The starting design is a 119-residue nanobody (VHH) directed at a phosphotransferase from Actinomycetes. It has no well-defined position on the target in the predicted complex. Every structure and binding outcome described here comes from prediction, and none has been measured.

Target sequence: MLRRLRDDGVIGVPDFHGFDGQGREVLDFLPGEVGNYPLSSAIRSERALVSAARLVRRFHDATAPFAPAMLEGWQFGALEPVEVVCHGDLAPYNCVFDGSRAVGIIDFDTCRPGPRAWDLAYALYRFAPIAGPDNPDRFGDPSTQVVRAHRFLDAYGATPAQRAATIGMLEPRVRALIDHIEESAARGSETARRHAADGHLDIYRADIDHIRRMMPALGAPHEVTESAAPAAS

Starting nanobody sequence: QLQLVESGGGLVQAGGSLRLSCTASGRTEDMGWFRQGPGKEREFVALIRLNGMREYYADSVKGRFTISRDNAKNTLYLQMNSLKSEDTAVYYCAANEKTSWNRYDLDYWGKGTRVTVSS

Folding the sequences together gives this model.
């Protein structure tokens, strides 16, 4: 995948060059800072949000021509409808920022073919963020989170149908995160058992309650300040 | 200054199992295992990131080795199953306090623990 995206001229995806003498992957240099928590004011900015959304759109559009033909070889099974290759973990900690500008996406090991809404819902959860008061990664009040969610979708160029599908995917998407951790723990993953024991599942469950409370505001009409990409038909 | 102490190395028969541990003196974001076999350069084995709880493996160990961490104890583990003679190496724990864009660029290293796999 990464070489095909590089050969297609997709900016902000590192090219793989093999391993060095220490067994490390040799990748193209991406100037900037990974968005680890706690996030800087630059990474929490509106400019970071908009630039990340535009970068996600470019990644999705670059994968759309081949995602339906490449249904095998992924760590996770394809999700219907297959529109793009979903990154699967779109969050600030998988982006590289040059100051407040997103310049790259990293960590493609858990990609899967699927709907844009699957990937966008997780991005809203992490970038707005749509996170309750008990989530240590939360910033902004609920009204700010709604504004940022719609700003992300506007910058992505989401159609009204894509926006509605993404908003409707928020709760199922976070439920899938919980289910994946629980299933991994049941299969004997020590990492997943410790993740659950650290109280992370309670945070995600509280965030589902937060999403439910925010659904009326998320579904309300908003004023678009950027051109959404109009549907061709 | 972050300190990393490995333990759990030893002699084991091929097909056997061994569990390595590494204790960090402070909070880490990324932790991983590297190894250096006789006459070879040091190579990547496995890595785990705190953010996203992501695990990465070298192809030579996928399905046989499992990395995990206990964040409350600042301790990293490597469960090694179905061991082969080519797994004979000094195993090094490595860590960062913050994730780099290159996830294999680690600042702090332990002194290593020896694993010998006999046939």
């Amino acid at each position: 995948m990464l070489r095909r995206l590089r050969d297609d001229g997709v900016i902000g995806v590192p090219d793989f060059h093999g391993f060095d003498g220490q067994g490390r992957e040799v990748l193209d240099f991406l100037p900037g800072e990974v968005g680890n928590y706690p996030l800087s004011s630059a990474i929490r900015s509106e400019r970071a949000l908009v630039s990340a959304a535009r970068l996600v759109r470019r990644f999705h559009d670059a994968t759309a021509p081949f995602a339906p033909a490449m249904l095998e070889g992924w760590q996770f099974g394809a999700l219907e409808p297959v529109e793009v290759v979903c990154h699967g973990d779109l969050a600030p900690y998988n982006c590289v920022f040059d100051g407040s500008r997103a310049v790259g996406i990293i960590d493609f090991d858990t990609c899967r073919p699927g709907p844009r809404a699957w990937d966008l819902a997780y991005a809203l959860y992490r970038f707005a963020p749509i996170a309750g008061p008990d989530n240590p990664d939360r910033f902004g009040d609920p009204s700010t989170q709604v504004v940022r969610a719609h700003r992300f979708l506007d910058a992505y160029g989401a159609t009204p149908a894509q926006r509605a599908a993404t908003i409707g995917m928020l709760e199922p998407r976070v439920r899938a995160l919980i289910d994946h951790i629980e299933e991994s723990a049941a299969r004997g993953s020590e990492t997943a058992r410790r993740h659950a024991a650290d109280g992370h599942l309670d945070i995600y469950r509280a965030d589902i309650d937060h999403i439910r409370r925010m659904m009326p505001a998320l579904g309300a009409p908003h004023e678009v300040t950027e051109s959404a990409a109009p549907a061709a038909s | 200054q972050l300190q990393l102490v490995e333990s759990g190395g030893g002699l084991v028969q091929a097909g056997g199992s061994l569990r390595l541990s590494c204790t960090a003196s402070g909070r880490t974001e990324d932790m991983g295992w590297f190894r250096q076999g006789p006459g070879k350069e040091r190579e990547f084995v496995a890595l785990i990131r705190l953010n996203g709880m992501r695990e990465y493996y070298a192809d030579s160990v996928k399905g046989r080795f499992t990395i995990s961490r206990d964040n409350a104890k600042n301790t990293l583990y490597l469960q090694m199953n179905s061991l082969k003679s080519e797994d004979t190496a000094v195993y090094y724990c490595a860590a960062n306090e913050k994730t780099s864009w290159n996830r294999y660029d680690l600042d702090y290293w332990g002194k290593g623990t020896r694993v010998t796999v006999s046939s």

Residues are numbered sequentially along each chain, without an antibody numbering scheme. Each substitution is made in the nanobody and judged against the working design, the best one up to that point.

## Design 1: Arg103Asn

Arg103Asn gives weaker predicted binding than the starting design. A long, positively charged side chain becomes a short, neutral amide. Neither nanobody is placed reliably, so contacts cannot explain the difference. Arg103 stays.

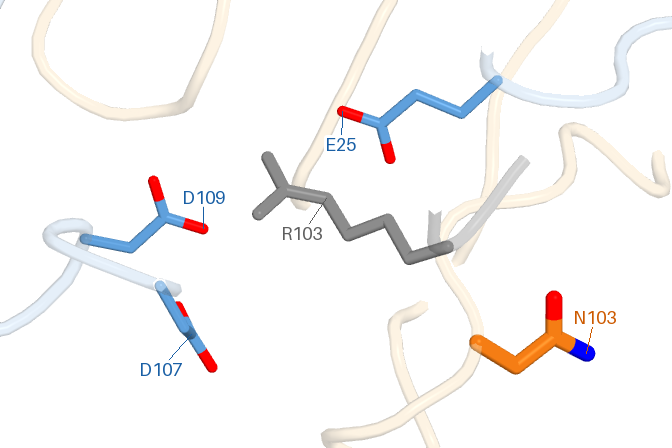
Arg103Asn, with the old side chain in gray, the new one in orange, and target Glu25, Asp107 and Asp109 in blue. Here and below, any dashes link polar atoms that lie close in one sampled model; only those that persist from model to model count as bonds in the text.

## Design 2: Arg49Tyr

With Arg49Tyr, predicted binding is again weaker. Trading a positive charge for an aromatic ring leaves the complex uncertain, and no specific interaction can be held responsible. The starting design remains the working design.

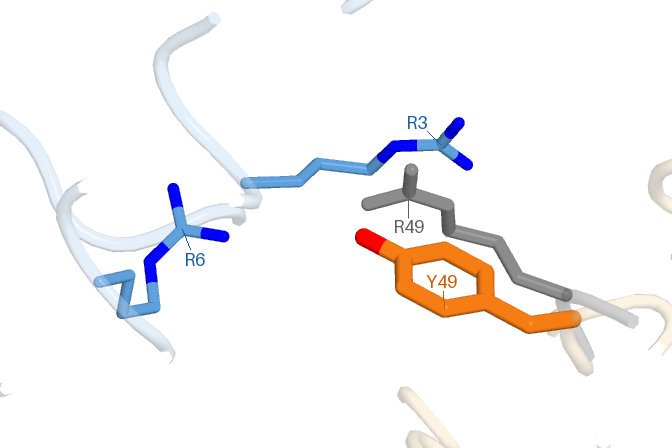
Arg49Tyr with target Arg3 and Arg6, the old binder superimposed on the new pose.

## Design 3: Asn51Arg

Asn51Arg makes predicted binding stronger, and the nanobody now adopts a defined pose. Its Arg51 lies against target Tyr37 and Tyr93 and forms a salt bridge with target Asp137. Arginine's reach and charge probably suit this mix of aromatic and acidic neighbors well enough to outweigh repulsion from nearby target Arg126. This becomes the working design.

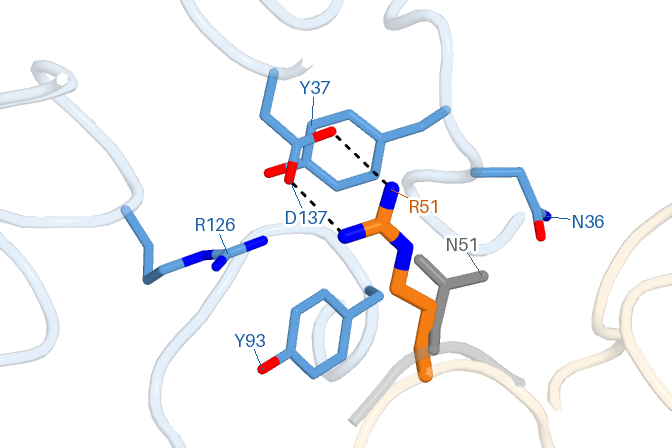
Asn51Arg with target Tyr37, Tyr93, Arg126 and Asp137.

## Design 4: Arg103Ser

After Arg103Ser, predicted binding is much weaker. In the working design, binder Arg103 forms salt bridges with target Glu25 and Asp109. Serine is small and uncharged, and the loss of this charge pairing may be why the nanobody can no longer be placed reliably. The substitution is dropped.

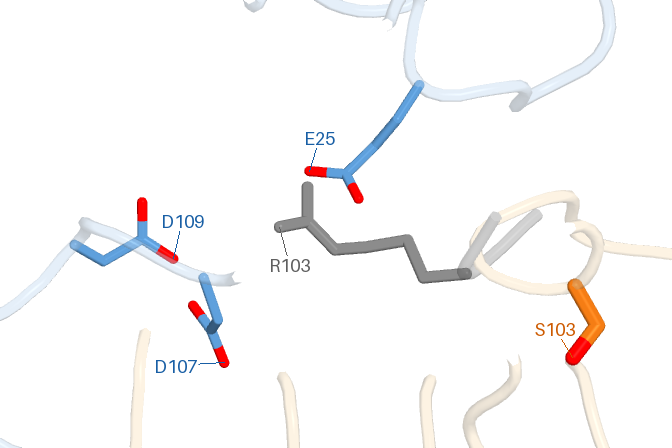
Arg103Ser with target Glu25, Asp107 and Asp109.

## Design 5: Arg51Tyr

Arg51Tyr leads to far weaker predicted binding and an uncertain pose. Tyrosine could in principle rest against target Tyr37 and Tyr93, but it cannot replace the salt bridge to target Asp137. Together with the asparagine result, this suggests that the position needs charge as well as size. Binder Arg51 is kept.

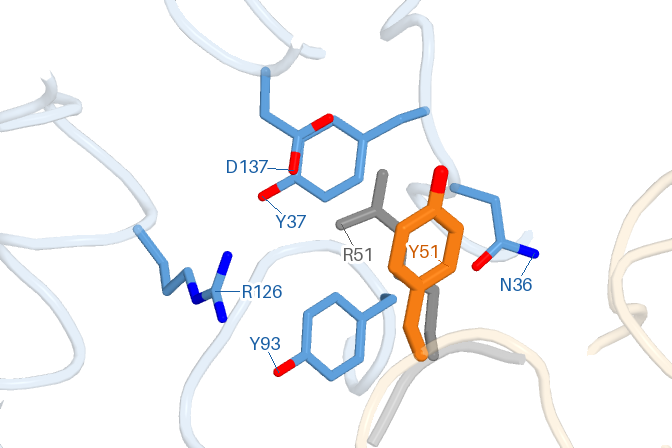
Arg51Tyr with target Tyr37, Tyr93, Arg126 and Asp137.

## Design 6: Arg54Asn

Arg54Asn leaves predicted binding essentially unchanged. Binder Arg54 forms salt bridges with target Asp89 and Asp107, and both touches and hydrogen-bonds to target Thr110. Asparagine only grazes these residues, while binder Phe34 gains contact with target Arg24. The arginine's interactions may be dispensable, or the new contact may offset their loss. The working design retains Arg54.

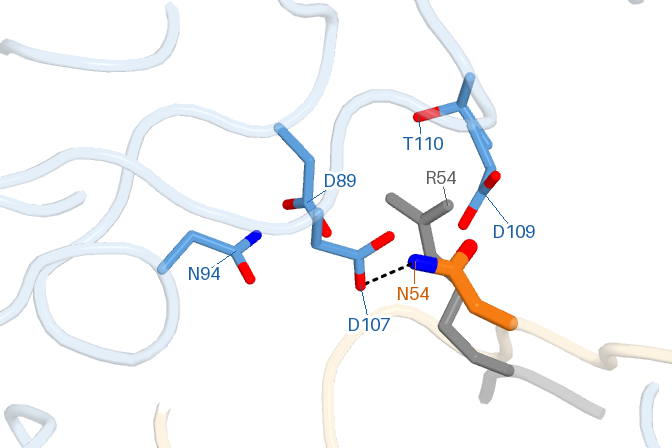
Arg54Asn with target Asp89, Asp107 and Thr110.

## Design 7: Tyr104Gly

With Tyr104Gly, predicted binding is much weaker. Binder Tyr104 rests against target Arg24 and Glu25 and hydrogen-bonds to the backbone and side chain of Glu25. Glycine removes the ring and hydroxyl and makes the loop more flexible, any of which could explain why the pose becomes uncertain. Tyrosine stays.

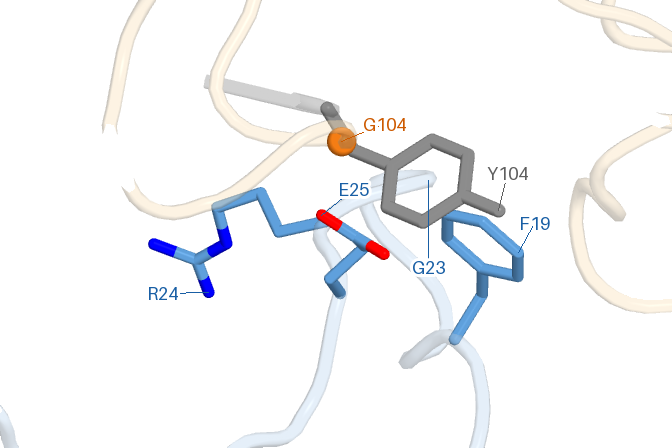
Tyr104Gly with target Phe19, Gly23, Arg24 and Glu25.

## Design 8: Arg103Asp

Arg103Asp yields far weaker predicted binding, with no dependable pose. The charge reversal would put a carboxylate where arginine pairs with target Glu25 and Asp109, probably turning attraction into repulsion. Asparagine, serine and aspartate all fall behind arginine, consistent with a need for a long, positive side chain. Binder Arg103 is retained.

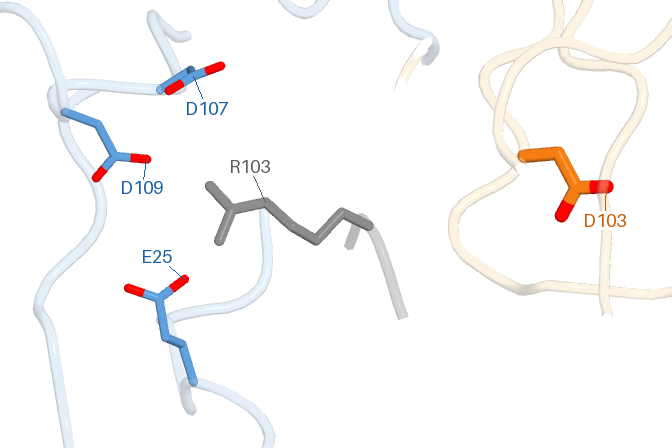
Arg103Asp superimposed on the earlier design's pose, with target Glu25, Asp107 and Asp109.

## Design 9: Arg54Gln

For Arg54Gln, predicted binding is much weaker, and the nanobody's placement becomes unclear. Glutamine cannot form arginine's salt bridges with target Asp89 and Asp107, but neither can asparagine, which is tolerated. Charge loss alone is therefore not the reason, and the contacts do not explain why the two amides differ. The working design is unchanged.

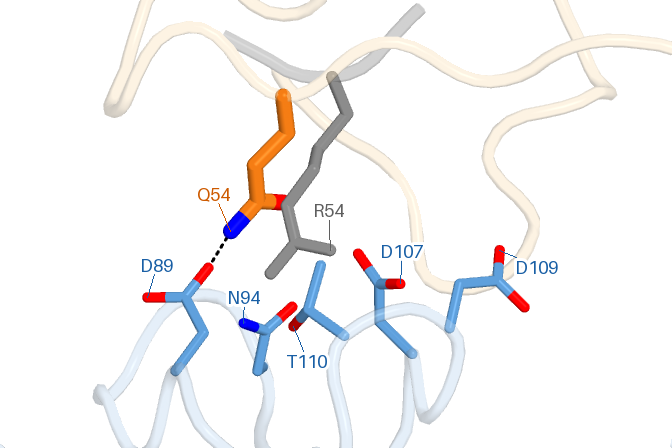
Arg54Gln with target Asp89, Asp107 and Thr110.

## Design 10: Trp101Ile

Trp101Ile gives stronger predicted binding. The tryptophan lies along target Asp28, Phe29 and Leu30, whereas isoleucine sits against target Leu30 and Val96. Elsewhere, binder Met53 gains contact with target Ile181. A compact, branched side chain plausibly fits this aliphatic patch better than a broad indole ring. Ile101 joins Arg51 in the working design.

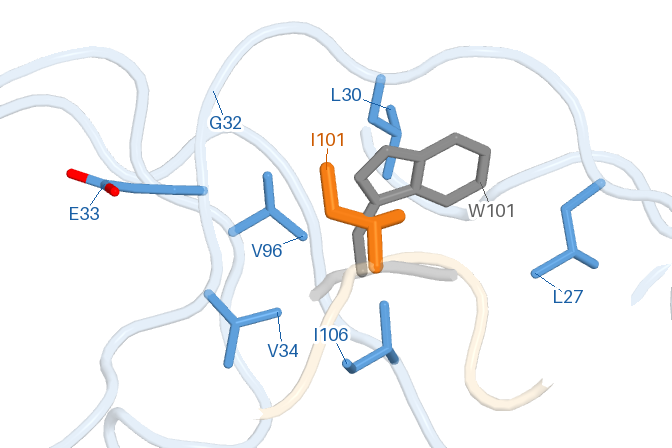
Trp101Ile with target Leu27, Leu30, Val96 and Ile106.

## Design 11: Tyr56His

With Tyr56His, predicted binding is weaker. Binder Tyr56 hydrogen-bonds to target Asp107 and leans on target Asp109. The shorter histidine keeps the Asp109 contact and moves its hydrogen bond there. Binder Arg54 gains packing against target Asp89, while binder Ser68 loses contact with target Glu190. The cost may come from the smaller ring or from these wider shifts. Tyr56 is kept.

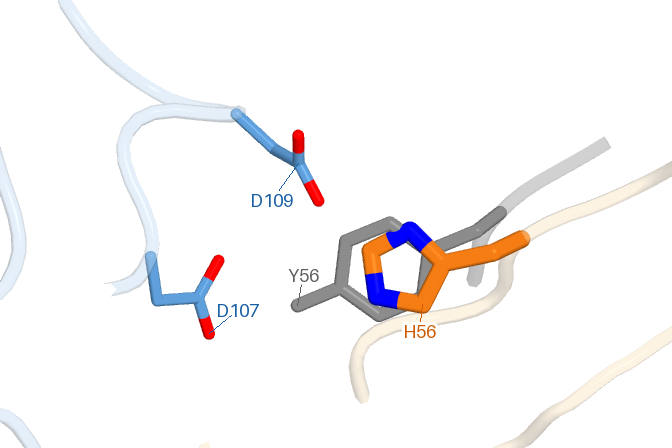
Tyr56His with target Asp107 and Asp109.

## Design 12: Arg49Tyr

Arg49Tyr, now made in a nanobody carrying Arg51 and Ile101, results in much weaker predicted binding. This time the working design shows binder Arg49 in a salt bridge with target Asp107. With tyrosine the pose is no longer well defined, probably because a bulky neutral ring suits this acidic site poorly. Arg49 stays.

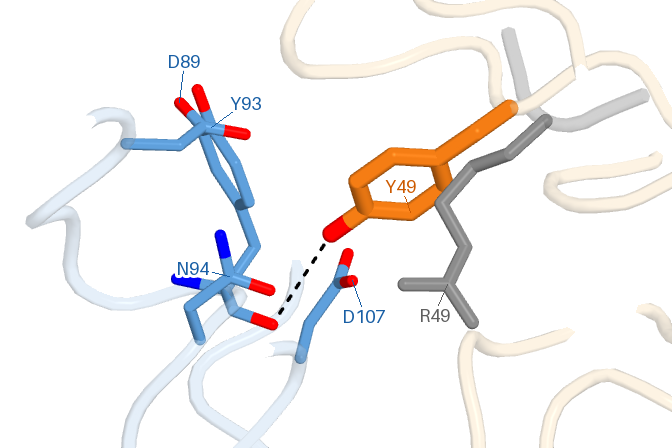
Arg49Tyr with target Asp89, Tyr93, Asn94 and Asp107.

## Design 13: Thr99Arg

Thr99Arg makes predicted binding much stronger. Binder Thr99 touches target Val34 and makes a backbone hydrogen bond to target Asn36. Arginine preserves these interactions and reaches farther across the target, lying against Tyr93, hydrogen-bonding to the Tyr93 backbone and to Asn94, and forming a salt bridge with Asp107.

Nearby, binder Tyr56 switches its hydrogen bond from target Asp107 to Asp109, and binder Arg103 loses its salt bridge with Asp109. The new interactions appear to more than repay this rearrangement, and Arg99 enters the working design.

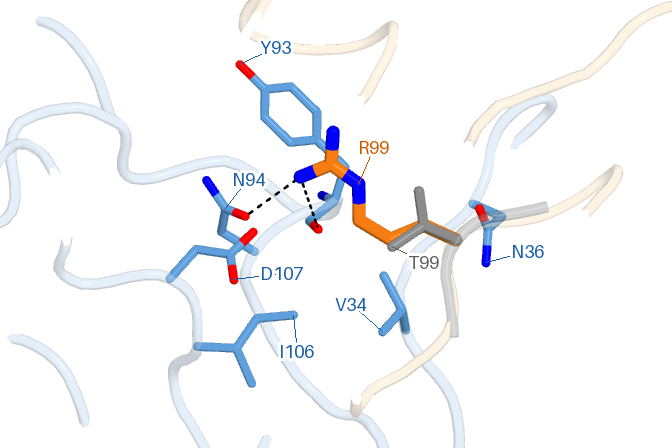
Thr99Arg with target Val34, Asn36, Tyr93, Asn94 and Asp107.

## Design 14: Tyr104Gln

After Tyr104Gln, predicted binding is weaker. Binder Tyr104 at this stage covers target Phe19, Arg24 and Glu25. Glutamine keeps only the Arg24 contact, adding a hydrogen bond to that residue's backbone. Target Asp109 regains its salbridge with binder Arg103 but loses its salt bridge with binder Arg54 and its hydrogen bond with binder Tyr56. As with glycine, the result suggests that the ring's broad surface matters. Tyr104 is retained.

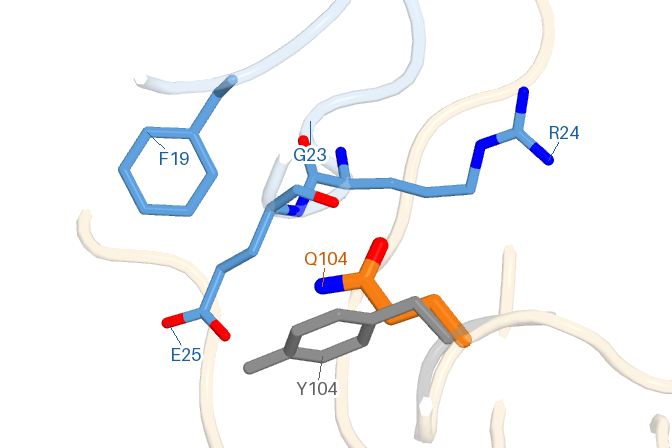
Tyr104Gln with target Phe19, Gly23, Arg24 and Glu25.

## Design 15: Arg99Leu

Arg99Leu produces far weaker predicted binding. Leucine still touches target Val34 and Tyr93 and keeps the backbone hydrogen bond to target Asn36. It loses the polar interactions with target Tyr93, Asn94 and Asp107, suggesting that arginine's charged tip supplies much of the benefit. Target Asp109 pairs again with binder Arg103 and loses its hydrogen bond to binder Tyr56. Arg99 stays.

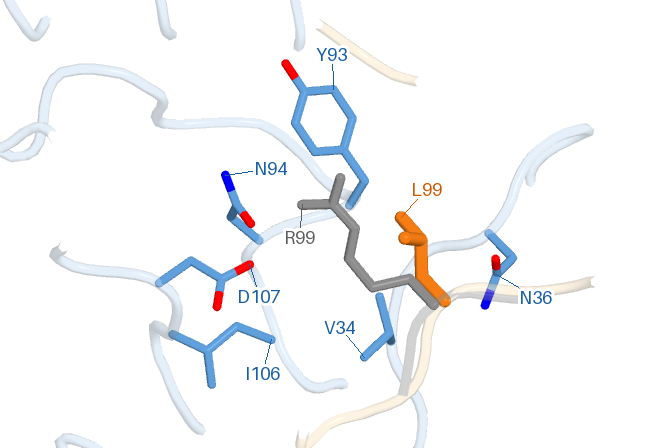
Arg99Leu with target Val34, Tyr93, Asn94 and Asp107.

## Design 16: Arg99Tyr

With Arg99Tyr, predicted binding is also much weaker. Tyrosine retains only the backbone hydrogen bond to target Asn36 and contact with target Tyr93. Binder Arg103 recovers its salt bridge with target Asp109, but binder Arg54 and Tyr56 lose their polar links to that residue, and binder Ile101 parts from target Leu30. Bulk and a hydroxyl apparently cannot stand in for a guanidinium group, and the substitution is not kept.

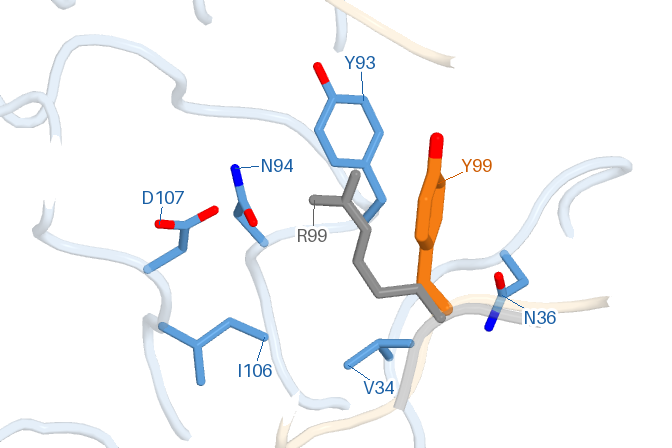
Arg99Tyr with target Val34, Asn36, Tyr93 and Asp107.

## The final design

The best design overall is design 13, which carries Asn51Arg+Thr99Arg+Trp101Ile. Its predicted binding is much stronger than that of the starting design, and its interface is modelled with confidence.

Final nanobody sequence: QLQLVESGGGLVQAGGSLRLSCTASGRTEDMGWFRQGPGKEREFVALIRLRGMREYYADSVKGRFTISRDNAKNTLYLQMNSLKSEDTAVYYCAANEKRSINRYDLDYWGKGTRVTVSS

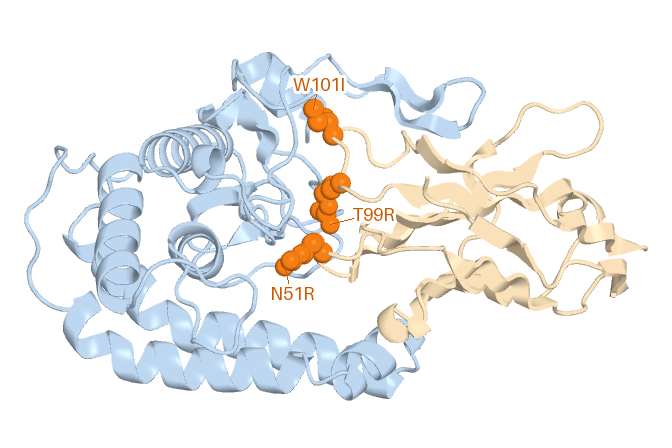
The whole final complex, with the target in pale blue, the binder in pale orange, and the side chains changed by Asn51Arg+Thr99Arg+Trp101Ile as orange spheres.

## What the target wants from a binder

The predictions favor long, positive side chains facing the target's acidic residues. In the final model, binder Arg49, Arg99 and Arg103 converge on target Asp107, Arg103 also pairs with target Glu25, and binder Arg51 pairs with target Asp137. Arginine outperforms every alternative tried at these positions. Binder position 54 is less clear-cut, accepting arginine or asparagine but not glutamine.

Around this charged center, the predictions favor a compact aliphatic residue at binder position 101, against target Leu30 and Val96. They prefer tyrosine at binder position 104, over target Phe19, Arg24 and Glu25, and at binder position 56, beside target Asp109. Binder Arg19 and Asp70 add salt bridges to target Glu190 and Arg194, respectively, although no substitution tests their value.

The changes to avoid in the binder, on these predictions, are neutral replacements for the arginines at 49, 51, 99 and 103, a negative charge at 103, smaller side chains in place of the tyrosines at 56 and 104, and the bulk of tryptophan at 101.